Researcher: The target is a bacterial thiol-disulfide isomerase/thioredoxin: MRFPIPALALLALLCACGRQATEPQSAADASPPPSAEELPPPLESPGVVDQTAEYPSFTGTAVDGKPYDLAAQRGRWVVVNFWATWCKPCLQEMPELSALHEMREDIEVVGLAYEDIATEEMQAFLRERPVSYPIVVLDPYAPPGDFATPRGLPMTYLLAPDGKVARQFLGPVSASDIELAVAGKAEG

The starting minibinder is: MTKKEKKRKAFKEFLKKMKKVYKLFEIFLKNNVKDEEEKEEMEKEFYYLMSEYYLMFLRKLRKQ

The predicted pose of the binder on its target:
């Protein structure tokens, strides 16, 4: 049918007629987005943060008064869910996270509230919207150092049983999304 | 109040205003968008964008 390009090879050799050689390295270079790094996106620059550690940890006090230690959860998959009480999409996913936490003994869920809210106020909120997993209210002015500031809410990390970040989810997540990621890692 | 406490108080007031903007946007969608799927998509996008602003300003408050 078509020969891939003997004509193109001949054309390149026939460039001996001139200095066509220099034609457009600059033009090709100009069309791509080296300028992507030079063009500040309007709001995406604020989303550039420190990297999350490969094996992140933190300690804190859950809203029920019990200490929480992320590193102590190793041996299980851990879903670390960043949320806030005013984040409607965050609230819509919490029933699935509760179900996942209750149904899968190999999966721990922890909710990290990324907001300046008093513990008593969070406790009152959770009485009206209960979850089955621990909630820790972060200090948004001094959050855990092993996690980058989320780009938006909700934000979810899936940690493997050895504590390594296996996956991250920007935006809403379902129990099925998490279960598929766990199954994919178990195969690999 | 310390300077740090004044900034945190102002940020909490900003969050209250953001919550009001969310409610006004929900009212706008209810009154002007008939397709439920389109309305839900626009609402999710709006909340996500507002969360990006919230987190951006938090980073600025944290001595960046």
């Amino acid at each position: 049918m078509r020969f891939p390009i003997p004509a193109l090879a001949l054309l390149a050799l026939l460039c001996a007629c001139g200095r066509q050689a220099t034609e457009p390295q600059s033009a090709a270079d100009a069309s791509p987005p080296p300028s992507a790094e030079e063009l500040p996106p309007p709001l995406e620059s604020p989303g550039v943060v420190d990297q999350t550690a490969e094996y992140p940890s933190f300690t804190g006090t859950a809203v029920d008064g019990k200490p929480y230690d992320l590193a102590a959860q190793r041996g299980r998959w851990v879903v670390v869910n960043f949320w806030a009480t005013w984040c409607k999409p965050c609230l819509q996913e919490m029933p699935e996270l509760s179900a996942l936490h209750e149904m899968r003994e190999d999966i721990e869920v922890v909710g990290l509230a990324y907001e300046d809210i008093a513990t008593e106020e969070m406790q009152a909120f959770l009485r009206e919207r209960p979850v089955s997993y621990p909630i820790v209210v972060l200090d948004p002015y001094a959050p855990p150092g092993d996690f980058a500031t989320p780009r938006g809410l909700p934000m979810t990390y899936l940690l493997a049983p050895d504590g390594k970040v296996a996956r991250q989810f920007l935006g809403p997540v379902s129990a099925s999304d998490i279960e598929l990621a766990v199954a994919g890692k178990a195969e690999g | 109040m310390t300077k740090k406490e004044k900034k945190r108080k102002a940020f909490k007031e900003f969050l209250k205003k953001m919550k009001k903007v969310y409610k006004l946007f929900e009212i706008f969608l209810k009154n002007n968008v008939k397709d439920e799927e389109e309305k839900e998509e626009m609402e999710k996008e709006f909340y996500y964008l507002m969360s990006e602003y919230y987190l951006m300003f938090l980073r600025k408050l944290r001595k960046q």

Modeller: All structures and outcomes here are computed predictions, not laboratory measurements.

Researcher: Does Glu26→His/Arg62→Asp make the binder less effective?

Modeller: Yes, it is predicted to be far less effective, with no reliable placement on the target. Glu26 pairs with target Lys88, while Arg62 hydrogen-bonds to target Tyr114, Thr149 and the Pro140 backbone. Either replacement could be responsible. The starting design remains the reference.

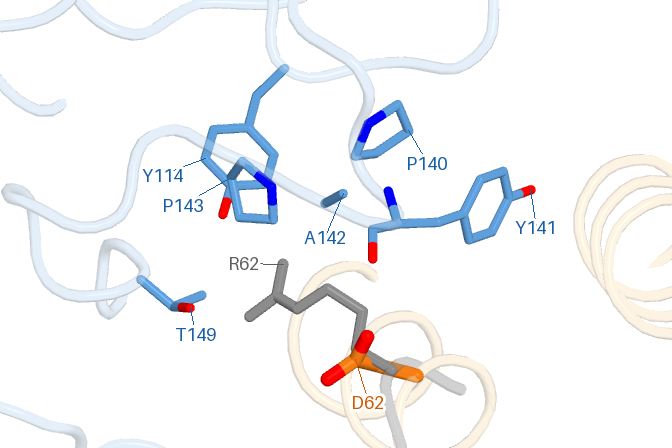
Arg62→Asp overlaid on the reference pose near target Tyr114 and Thr149, with the old side chain gray, the new orange and target residues blue. Only one of the repeated predictions is pictured each time, with dashes for its possible hydrogen bonds; the text follows the consensus of the predictions, so the two can differ.

Researcher: Is Tyr48→Ile/Arg62→Phe worth pursuing?

Modeller: No, predicted binding is worse. Tyr48 rests against target Gly152 and Leu153, whereas isoleucine only grazes the surface. Phe62 still meets target Tyr141 but cannot make arginine's hydrogen bonds, and the binder shifts.

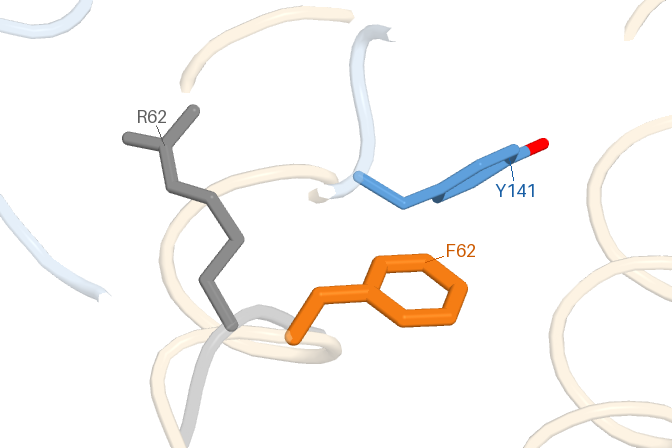
Arg62→Phe beside target Tyr141, with the old binder overlaid on the new pose.

Researcher: Where does Lys44→Ile/Met56→Arg stand against the reference?

Modeller: About level in predicted binding. Lys44 only brushes target Gln92, while Ile44 lies against target Pro89 and Pro172. Position 56 makes no lasting contact either way. Contacts come and go elsewhere without net benefit, so neither mutation is kept.

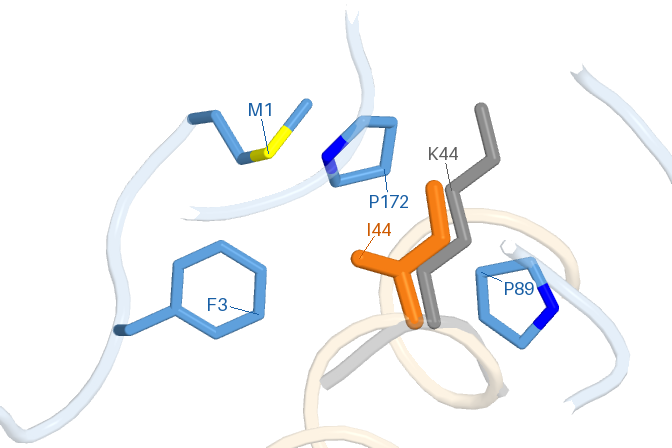
Lys44→Ile beside target Pro89 and Pro172, in the new pose.

Researcher: Does Glu43→Lys/Tyr47→Asn/Tyr54→Trp/Arg59→Lys weaken binding?

Modeller: Yes, greatly in the prediction, which yields no convincing complex. Glu43 forms a salt bridge with target Lys88, so reversing its charge may cause repulsion. Tyr47 also covers target Lys88 and Pro89, and Tyr54 meets target Trp86, so the cause is not isolated.

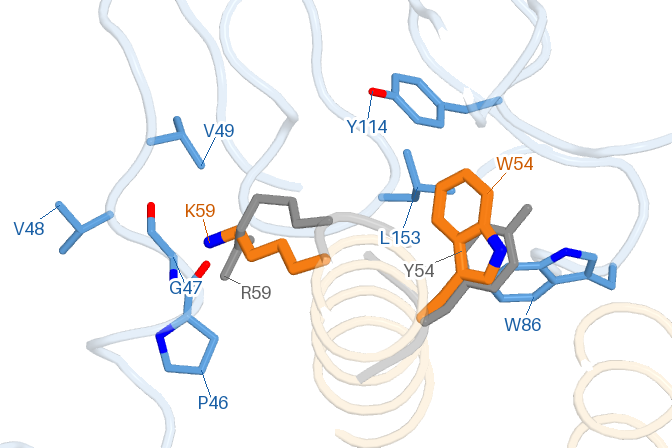
Tyr54→Trp/Arg59→Lys overlaid on the reference pose near target Val48, Trp86 and Tyr114.

Researcher: Is Leu55→Met worth pursuing?

Modeller: Not for binding, which is predicted to be about unchanged. Leu55, on the second helix, nestles among target Tyr114, Thr149, Pro150, Gly152 and Leu153. Methionine, similarly hydrophobic, keeps these neighbours and adds target Arg151 as the pose moves.

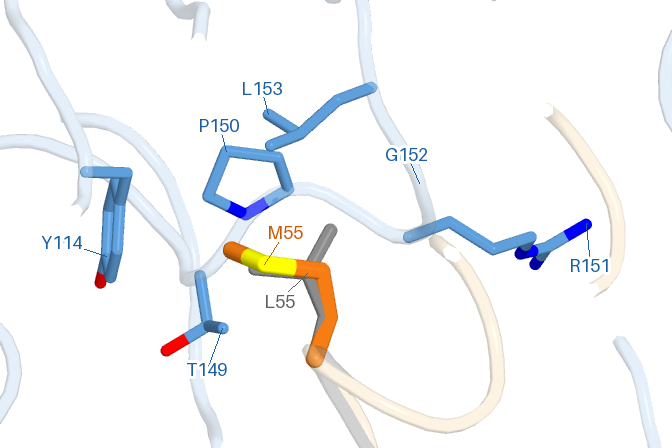
Leu55→Met among target Tyr114, Pro150 and Leu153, in the new pose.

Researcher: Where does Tyr22→Ile stand?

Modeller: Far ahead in predicted binding, and it becomes the reference. Tyr22, on the first helix, has no stable contact, but Ile22 packs against target Trp86. The compact, branched side chain probably fits that indole ring better.

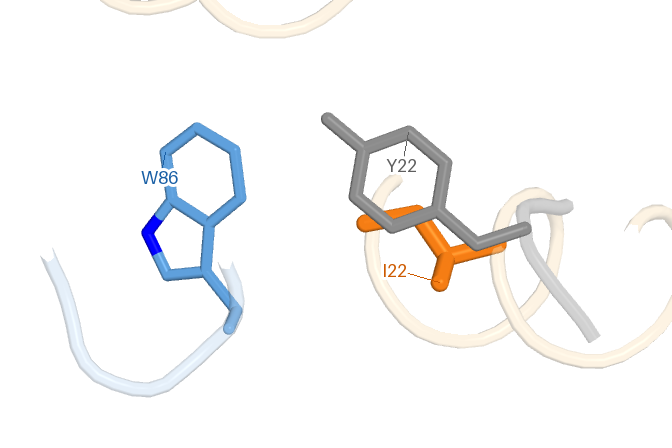
Tyr22→Ile beside target Trp86.

Researcher: Does Lys4→Arg/Arg59→Lys make the binder less effective?

Modeller: No, it is predicted to be more effective, and both mutations carry forward. Previously unengaged, position 4 now pairs with target Asp139 and touches Tyr141. Position 59 loses its salt bridge to target Asp50 but stays against Thr149, while binder Arg8 gains one to target Asp116. Better charge pairing overall may explain the gain.

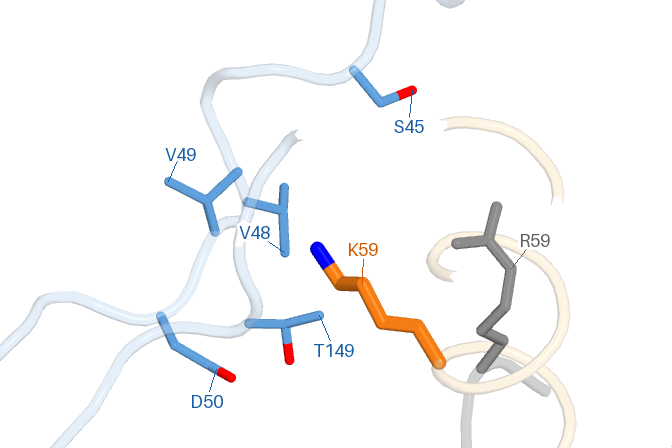
Arg59→Lys near target Asp50 and Thr149.

Researcher: Is Arg8→Tyr/Lys44→Trp/Met50→Arg/Ser51→Lys worth pursuing?

Modeller: No, modelled binding is far worse, and the binder's position becomes uncertain. Ser51 sits against target Trp86 and Gly152 and hydrogen-bonds to the Leu153 backbone, where lysine probably lacks room. Tyr8 also cannot keep the salt bridge to target Asp116.

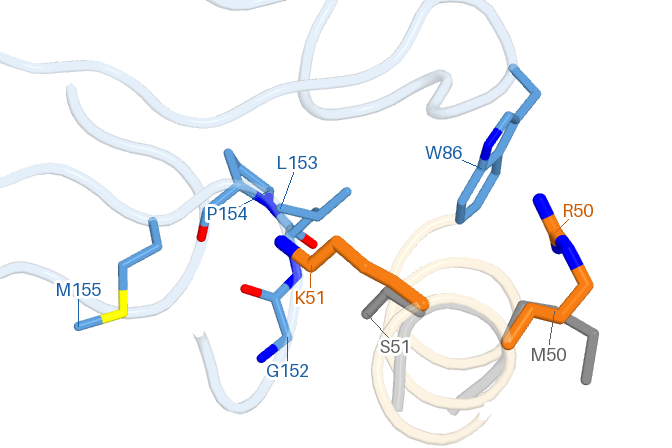
Met50→Arg/Ser51→Lys overlaid on the reference pose near target Trp86 and Leu153.

Researcher: How does Leu15→Phe/Asp35→Tyr/Tyr54→Arg/Leu58→Lys compare with the reference?

Modeller: It is predicted to fall far behind, without a dependable pose. Tyr54 lies against target Trp86, and Leu58 against target Tyr114, Pro140 and Tyr141. Burying charges among those rings is plausibly costly, though the other mutations may contribute.

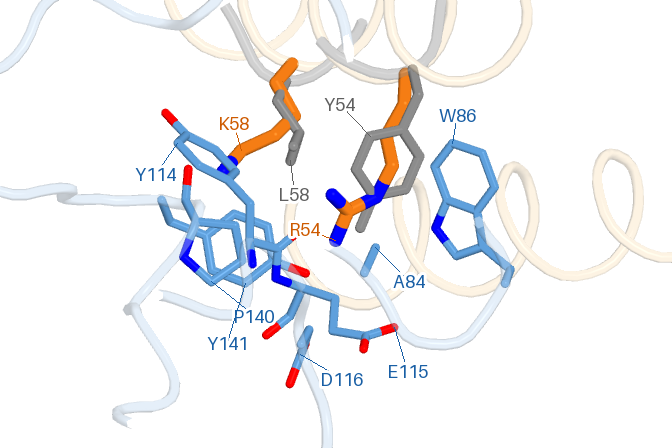
Tyr54→Arg/Leu58→Lys overlaid on the reference pose near target Trp86, Tyr114 and Pro140.

Researcher: Does Phe11→Asp/Tyr48→Leu/Tyr53→Leu/Arg62→Ala weaken binding?

Modeller: No, predicted binding improves, making this the reference. Asp11 adds a hydrogen bond to phenylalanine's contact with target Tyr141, despite sitting near target Asp116. Leu48 keeps the packing against target Gly152 and Leu170, and position 53 stays uninvolved. Ala62 touches target Tyr141 but gives up arginine's hydrogen bonds, which therefore seem dispensable here. These mixed changes do not clearly explain the gain.

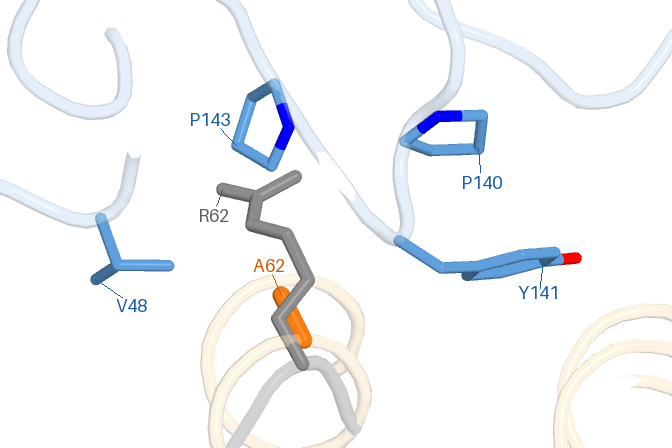
Arg62→Ala near target Pro140, Tyr141 and Pro143, in the new pose.

Researcher: Is Asp11→Asn/Glu52→Gln worth pursuing?

Modeller: Not for binding; the prediction is about the same. Asn11 keeps the hydrogen bond to target Tyr141 and removes the like charge near target Asp116, while Gln52 loosens contact with target Arg151. The effects may be small or cancel.

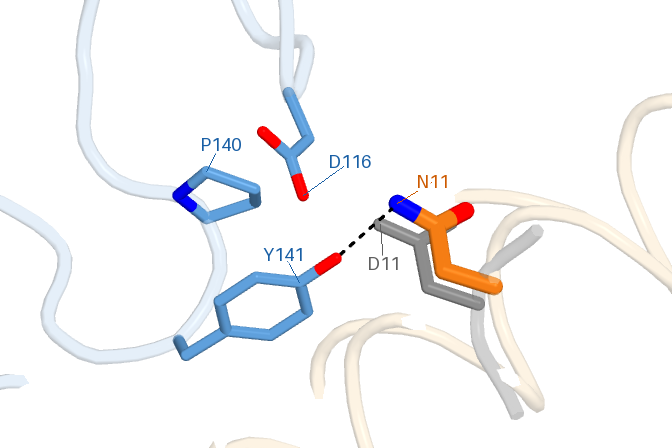
Asp11→Asn near target Asp116 and Tyr141.

Researcher: Where does Lys9→Asn/Glu52→Asn stand?

Modeller: Roughly level with the reference, as modelled. Position 9 has no stable target partner either way. Asn52 stays against target Arg151 and adds a hydrogen bond to its backbone, with no evident benefit.

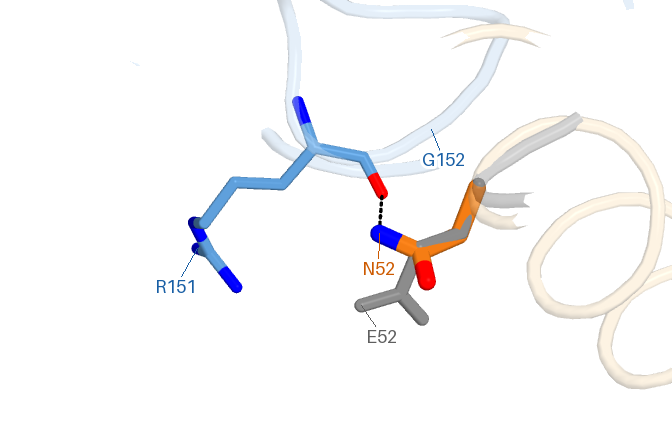
Glu52→Asn beside target Arg151 and Gly152.

Researcher: Does Lys17→Trp make the binder less effective?

Modeller: No, it is expected to be about equally effective. Neither side chain engages the target consistently. Binder Glu26 loses its salt bridge to target Lys88, suggesting that pair is not essential.

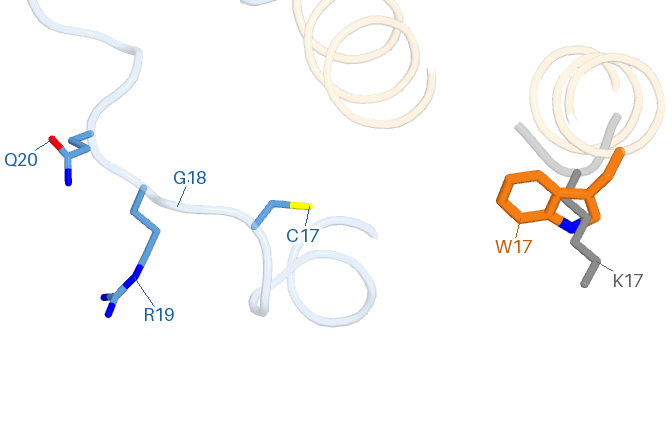
Lys17→Trp with target Cys17, Gly18 and Arg19.

Researcher: Is Arg4→Tyr/Met18→Leu/Glu43→Asn/Tyr47→Val worth pursuing?

Modeller: Not for binding, which is computed to be similar. Salt bridges from position 4 to target Asp139 and from 43 to target Lys88 disappear. Tyr47 spans target Trp86 through Pro89, whereas valine reaches only Pro89. Leu18 preserves contact with target Trp86, and new packing, by Tyr4 on target Tyr141 and binder Lys44 on target Pro89, may compensate.

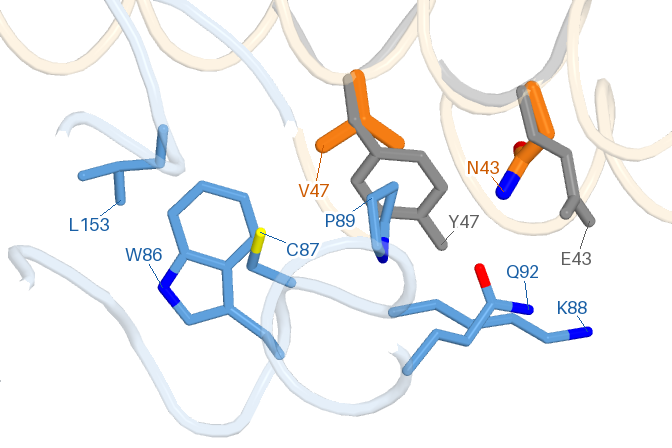
Glu43→Asn/Tyr47→Val near target Trp86, Lys88 and Pro89.

Researcher: Where does Arg4→Lys stand?

Modeller: About level in the prediction, so arginine stays. Lysine also pairs with target Asp139, and touches Tyr141. The earlier gain from Lys4→Arg/Arg59→Lys may therefore not depend on arginine itself.

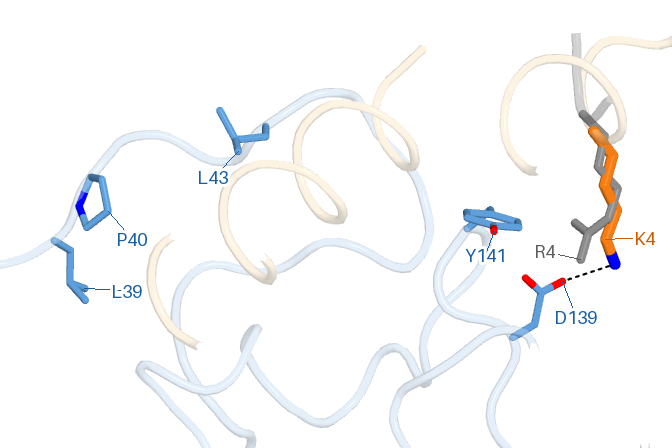
Arg4→Lys near target Asp139 and Tyr141.

Researcher: Does Glu13→His/Phe46→Trp/Leu48→Asn/Tyr54→Ile weaken binding?

Modeller: Yes, predicted binding is far worse. Polar Asn48 loses leucine's contacts with target Gly152 and Leu170, a plausible contributor. Ile54 still meets target Trp86, and positions 13 and 46 remain unengaged. The binder also shifts, losing its salt bridges to target Asp116 and Asp139.

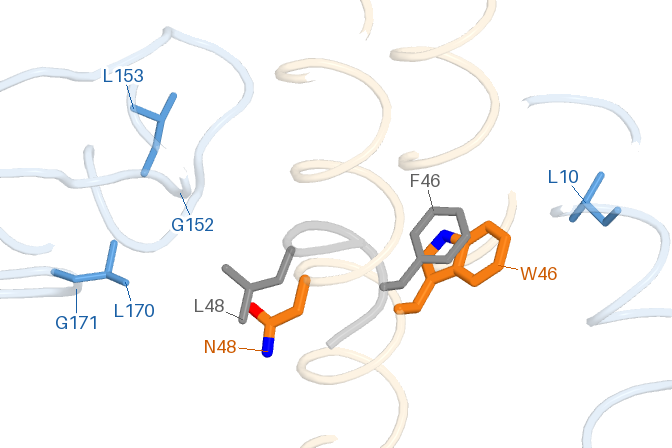
Phe46→Trp/Leu48→Asn with target Gly152, Leu153 and Leu170.

Researcher: Which design is best overall?

Modeller: The one carrying Lys4→Arg/Phe11→Asp/Tyr22→Ile/Tyr48→Leu/Tyr53→Leu/Arg59→Lys/Arg62→Ala. It has a confidently modelled interface and is predicted to bind far better than the start: MTKREKKRKADKEFLKKMKKVIKLFEIFLKNNVKDEEEKEEMEKEFYLLMSELYLMFLKKLAKQ

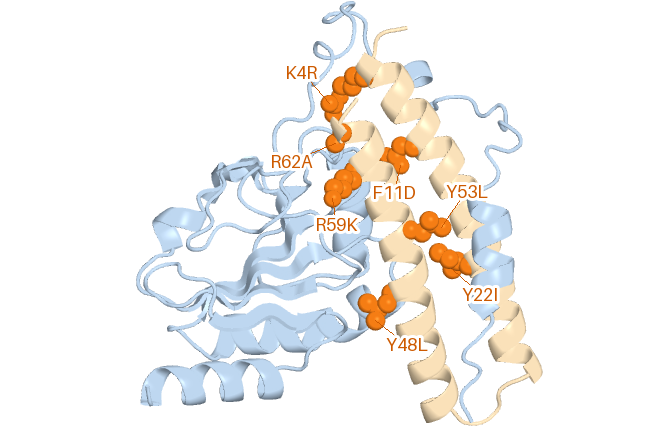
The final complex, with the target pale blue, the binder pale orange and mutated side chains as orange spheres.

Researcher: What does this target want from a binder?

Modeller: The predictions favor nonpolar packing around target Trp86 from binder positions 15, 18, 22 and 54, with Ile22 the only gain traced to a single mutation. Along the second helix, they favor leucine at 48, a small serine at 51 bonding to the target backbone, leucine or methionine at 55, and leucine at 58 against target Tyr114 and Pro140. Positive binder residues at 4 and 8 suit target Asp139 and Asp116, although position 4 tolerates change, as does 52, and alanine can suffice at 62.

Designs with positive charges at binder positions 43, 51, 54 or 58, asparagine at 48 or aspartate at 62 fare much worse in the predictions. These are reasonable to avoid, though each appears only alongside other mutations.